Editing a minibinder against an Intestinimonas PF20097 family protein

A cysteine near the end of the target's chain stands out in this site: it sits on an exposed strand edge, where several parts of the starting minibinder meet it. The target is a PF20097 family protein from Intestinimonas, possibly a single domain of it. Nothing here rests on binding measurements; every structure and outcome is predicted.

Target sequence: MRCPCCGQEMEEGCLGTREGYGLFFVARPEELPSVFDTRKQIEAAGTVILDGPRHTRRRDSHCPAHLCRSCGKILIDCGT

Starting binder: GYQLLFDYRRILEGNSEKGNEDITLVRKKDKLYLIVEKGNKEKIVEVNKSNRNIIEIIFDILKEKGIEVKVEEQ

Backbone model:
């Protein structure tokens, strides 16, 4: 899928949180970080940190998403 | 459907600048909607159940970082 802003190919991945630990975008096939992953480890994996890493009390949640690193955009399909 | 496109760098930096669209999150009973306004046009999108939680989390984080967001109850 190409970025609607710049036309470059976007990274396919997942936006979400696991174990109430932050909010991240991970590119396939990476998994969402857990409480055992440090910021340094998360960044080294190429994961985008939107919040945290810290305990947030949020429920586990994730959805398919696309990332354009050039534009700094994340794209999610919502509803109808 | 609707593709929500958001600037994650503004979330990371706490920047209050908005993109081209004005989006309002509306909670009505057990359903969630996005009201999308661009220029003189308006679109109402019912958020599918699979994305409901993540959309709410995004708006909560925007609010926590001091980014202006519109959230309504009906």
């Amino acid at each position: 899928m190409r970025c609607p802003c710049c036309g470059q190919e976007m990274e396919e991945g997942c936006l979400g949180t696991r174990e109430g630990y932050g909010l991240f975008f991970v590119a396939r096939p990476e998994e969402l970080p857990s409480v055992f992953d440090t910021r340094k480890q998360i960044e080294a994996a190429g994961t985008v940190i939107l919040d945290g890493p810290r305990h947030t009390r949020r429920r586990d949640s994730h959805c398919p998403a696309h990332l354009c690193r050039s534009c700094g955009k994340i794209l999610i399909d919502c509803g109808t | 459907g609707y593709q929500l496109l958001f600037d994650y760098r503004r979330i990371l930096e706490g920047n209050s600048e908005k993109g081209n669209e004005d989006i309002t999150l509306v909670r009505k009973k057990d359903k969630l909607y996005l009201i999308v306004e661009k220029g003189n046009k308006e679109k109402i999108v019912e958020v599918n159940k699979s994305n409901r939680n993540i959309i709410e989390i995004i708006f909560d984080i925007l609010k926590e970082k001091g980014i202006e967001v519109k959230v309504e109850e009906q």

Each round edits the baseline, meaning the best design so far, which changes only when a variant improves on it.

Problem. Binder F6, in the first strand, touches target L15, L50 and I74 and pairs its backbone with I74. Can the F6D variant out-bind the baseline?

Solution. No, it is predicted to fall far short. No reliable bound arrangement emerges, probably because a charged carboxylate suits this greasy patch poorly.

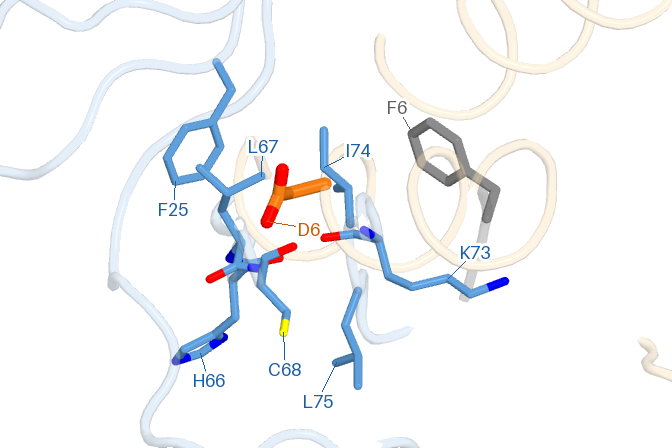
F6D overlaid on the starting pose near target L67, K73 and I74, with the old side chain gray, the new one orange and target residues blue. Throughout, dashed lines are the polar contacts of just the one model drawn; the text follows the consensus of the predictions, so the two can differ.

Problem. Binder L4, in the first strand, pairs with target I76 and touches C78; binder V45, in the fourth, grazes target C78 and G79. Would L4I+V45T make a stronger or weaker binder?

Solution. Weaker, by prediction. I4 keeps the same contacts, and T45 brushes target G79 and T80. These small differences do not explain the loss or single out either edit.

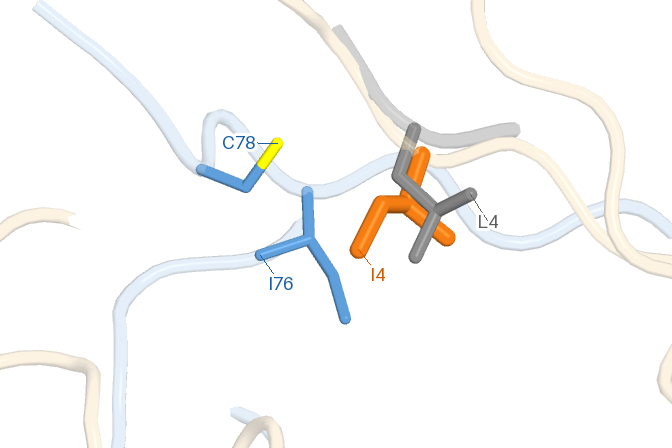
L4I beside target I76 and C78.

Problem. Binder Y2, in the first strand, pairs its backbone with target C78. Predict the outcome of Y2R on complex formation.

Solution. Complex formation is predicted to be disfavoured. R2 adds backbone pairing and side-chain contact with target G79, while binder Q3 loses its hydrogen bond to target D77. The tyrosine ring may support the strand in ways these contacts miss.

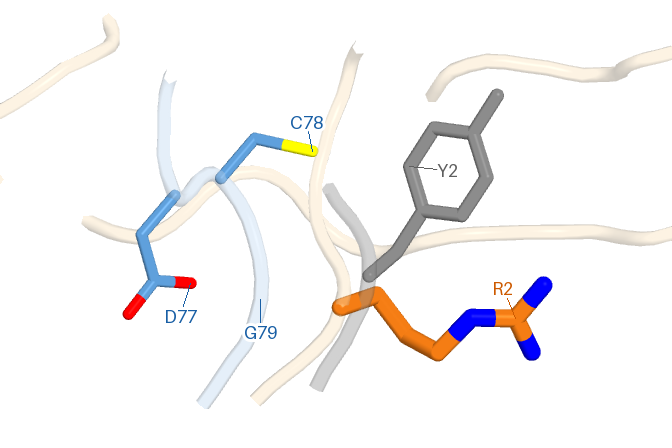
Y2R beside target D77, C78 and G79.

Problem. Binder N48, in a loop, only skims target D77, C78 and G79. Can the N48K variant out-bind the baseline?

Solution. Yes, it is predicted to, and the edit is carried forward. K48 forms a backbone hydrogen bond with target C78 and lies along C78, G79 and T80. Its long side chain probably helps the loop grip the end of the target's strand.

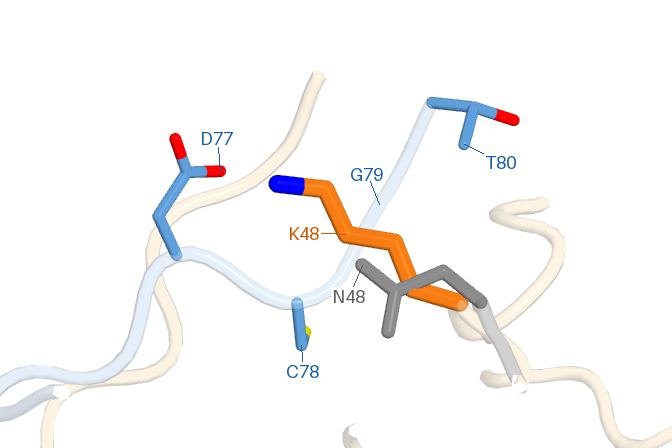
N48K with target D77 through T80.

Problem. Binder L5, in the first strand, rests against target P4, K73 and L75. Would you call the L5K variant a stronger or weaker binder?

Solution. Weaker, in the model. Of those partners, K5 keeps only L75. Lysine likely covers this nonpolar surface less well and brings positive charge near target K73.

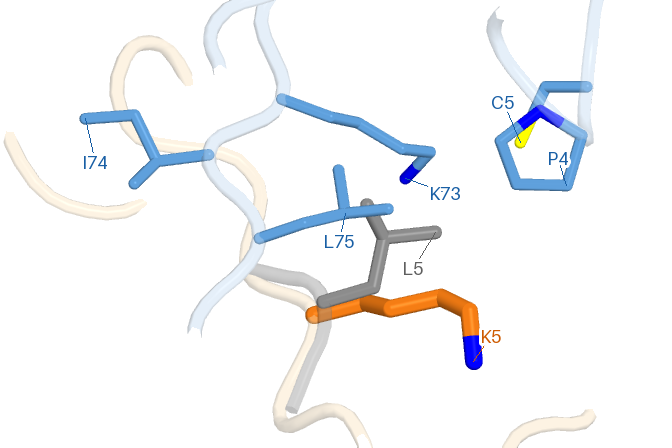
L5K near target P4, K73 and L75.

Problem. Binder L4 hydrogen-bonds to target I76, backbone to backbone. What does L4V do to complex formation?

Solution. It is predicted to be disfavoured. V4 keeps the pairing and touches target C78, but binder F6 loses side-chain contact with target L50 and I74. A residue that branches close to the backbone may unsettle the neighbouring packing, which would also fit L4I.

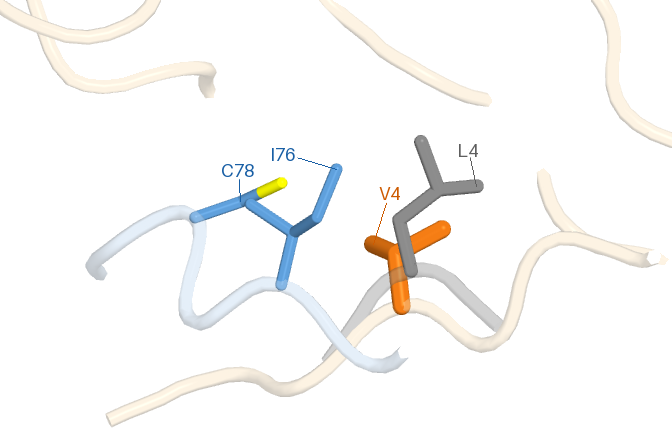
L4V beside target I76 and C78.

Problem. Binder N51, in the second helix, hydrogen-bonds to the backbone of target D77. Can the N51Y variant out-bind the baseline?

Solution. Yes, according to the prediction, and it becomes the baseline. Y51 spreads across target C63, P64, I76, D77 and C78. Covering this largely nonpolar surface with a ring seems worth more than the lost hydrogen bond.

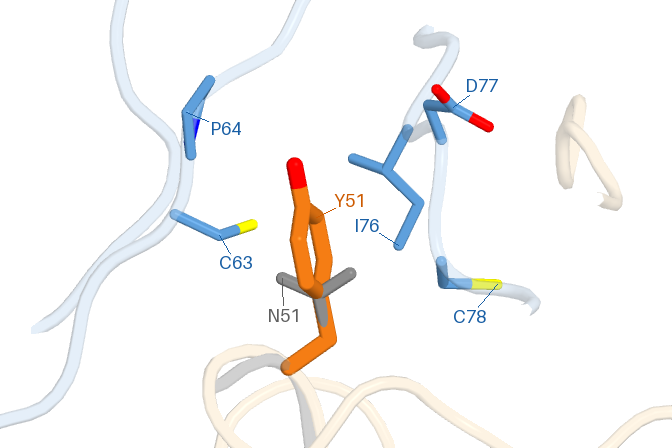
N51Y among target C63, P64, I76, D77 and C78.

Problem. Binder E17, in a loop, forms a salt bridge with target K73; binder N53, in the second helix, hydrogen-bonds to target R59. Would E17P+N53D give a stronger or weaker binder?

Solution. Stronger, as computed, and both edits are kept. P17 has no lasting target contact, while D53 forms a salt bridge with target R59 and touches S61. The new charge pair may help, as may a stiffer loop; their shares cannot be separated.

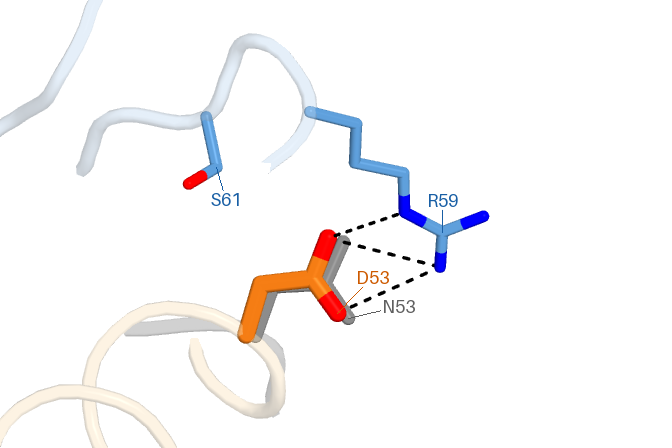
N53D beside target R59 and S61.

Problem. In the second helix, binder I54 nestles against target L15, S61, H62 and C63. Binder E64 forms salt bridges with target R54 and R58, though it lies near the like-charged D51. Predict the outcome of I54L+E64P on complex formation.

Solution. It is predicted to be strongly disfavoured. L54 loses target S61, and P64 makes no steady contact. Lost salt bridges, a helix distorted by proline and leucine's different shape could all contribute.

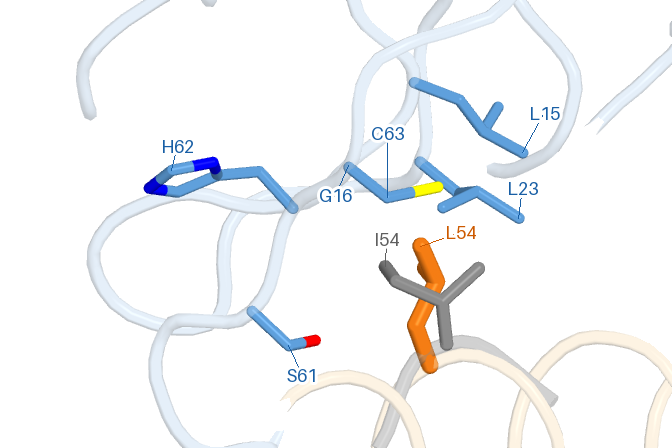
I54L near target L15, S61, H62 and C63.

Problem. Binder L4 now both pairs with and leans on target I76, while binder Y51 covers target C63, P64 and I76 through C78. Can L4I+Y51Q out-bind the baseline?

Solution. No, it falls far short in the prediction. Q51 hydrogen-bonds to the target D77 backbone but gives up P64 and I76. I4 shifts its side-chain contact to target C78, and binder F6 loses packing against target L50 and I74. Both edits plausibly erode the nonpolar fit.

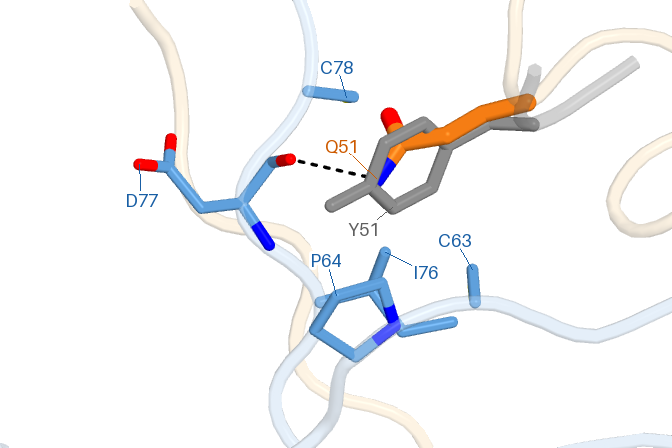
Y51Q among target C63, P64, I76, D77 and C78.

Problem. Binder I57, in the second helix, touches target L23 and R58. Would I57T make a stronger or weaker binder?

Solution. Neither; predicted binding is comparable, so the baseline stays. T57 reaches the same partners, suggesting that this partly polar spot tolerates a smaller side chain with a hydroxyl.

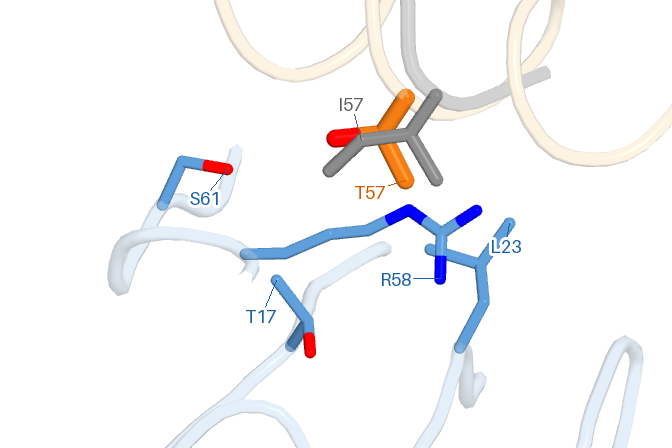
I57T near target L23 and R58.

Problem. Binder G1, at the chain's tip, makes a backbone hydrogen bond with target T80. How does G1I affect complex formation?

Solution. Complex formation is predicted to be heavily disfavoured. I1 has no stable contact with the target, and binder K48 loses a salt bridge it has by now formed with target D77. Glycine's flexibility may be what lets the chain ends meet.

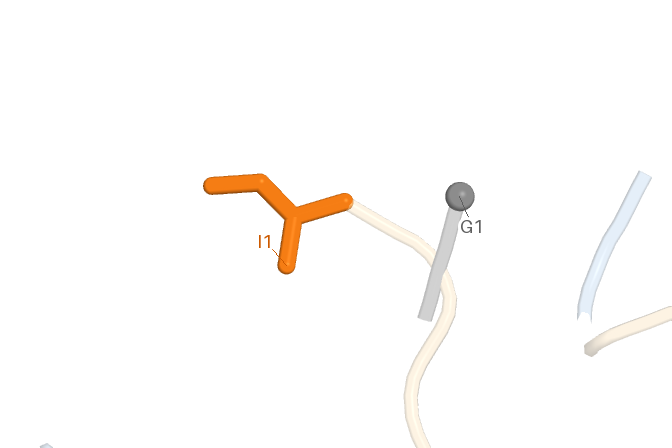
G1I with the old binder overlaid on the new pose and no target residue near enough to draw.

Problem. Binder I54 sits against target L15, S61, H62 and C63. Can the I54T variant out-bind the baseline?

Solution. No, it is predicted to fall short. T54 still touches target L15 and C63 and hydrogen-bonds to S61 and the H62 backbone. Those bonds apparently fail to repay the loss of isoleucine's close nonpolar fit.

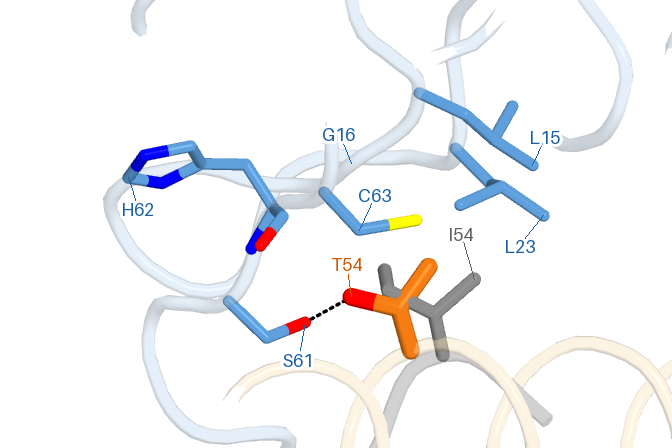
I54T near target L15, S61, H62 and C63.

Problem. Binder K48 runs along target D77 through T80, including the salt bridge to D77, and binder Y51 covers the patch around target P64 and I76. Would K48D+Y51G give a stronger or weaker binder?

Solution. Much weaker, by prediction. D48 retains only the backbone bond to target C78, and G51 loses touch with the target. Placing an acid near target D77 and removing the ring probably both cost something.

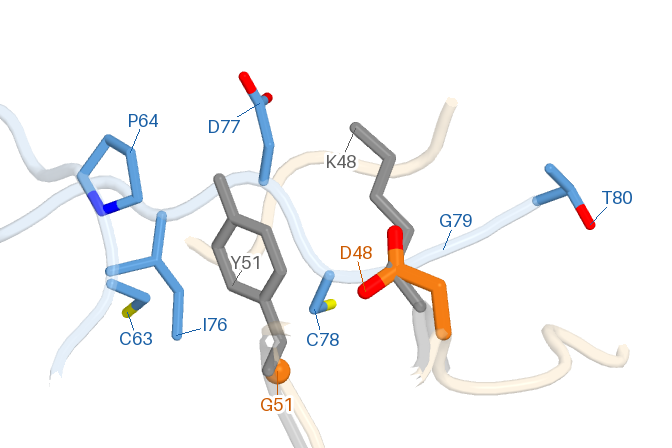
K48D+Y51G with target C63, P64 and I76 through T80.

Problem. Binder Y2 now pairs its backbone with target C78 and G79. Predict the outcome of Y2H on complex formation.

Solution. It is predicted to be strongly disfavoured. H2 keeps the pairing and adds a hydrogen bond with target D77, but binder G1 loses its bond to target T80. As with arginine, the edited residue's own contacts do not explain the drop.

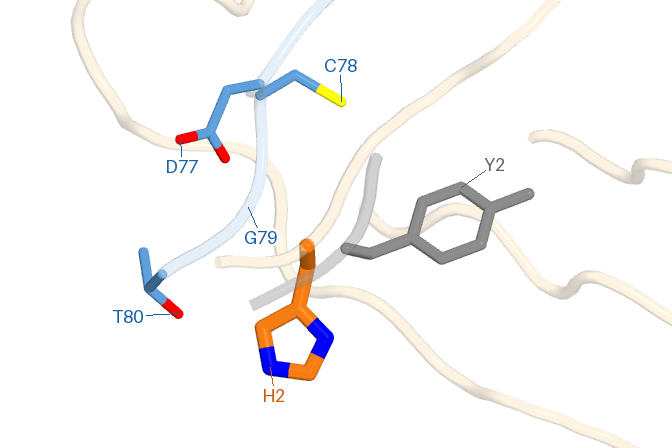
Y2H beside target D77 through T80.

Problem. Binder R9, in the first helix, touches target G72 and hydrogen-bonds to the R69 backbone. Can the R9V variant out-bind the baseline?

Solution. No, the prediction is a tie, and R9 stays. V9 keeps only the contact with target G72. The lost bond may be worth little, or may be offset by a salt bridge appearing between binder D7 and target K73.

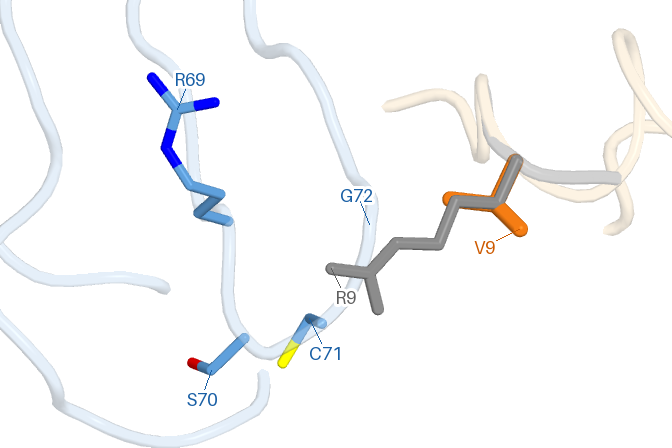
R9V near target R69 through G72.

The best design overall carries E17P+N48K+N51Y+N53D. It is predicted to bind far better than the start, with a confidently modelled interface.

Final binder: GYQLLFDYRRILEGNSPKGNEDITLVRKKDKLYLIVEKGNKEKIVEVKKSYRDIIEIIFDILKEKGIEVKVEEQ

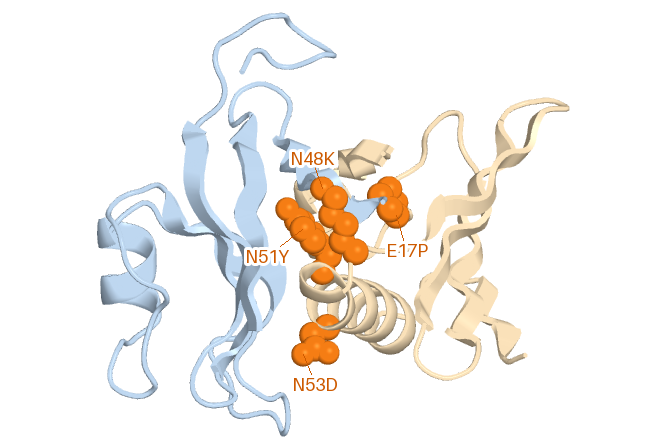
The final complex, with the target pale blue, the binder pale orange and the changed side chains as orange spheres.

The predictions favour a binder that pairs its backbone along target G72 through T80 and covers the nonpolar surface alongside. In the binder's first strand and tip, that means glycine at 1, tyrosine at 2, leucines at 4 and 5, and phenylalanine at 6 against target L50 and I74. Binder Y8 adds broad contact but is untested.

Elsewhere on the binder, they favour lysine at 48 near target D77, tyrosine at 51 over target P64 and I76, and isoleucine at 54 against target L15. Acids at binder 53 and 64 complement the target's arginines, though neither is tested alone. Binder positions 9 and 57 tolerate the smaller residues tried.

The predictions argue against charge at binder 5 or 6, valine at 4 and probably isoleucine too, a bulky residue at 1, and trading a snug nonpolar contact for extra hydrogen bonds at 54.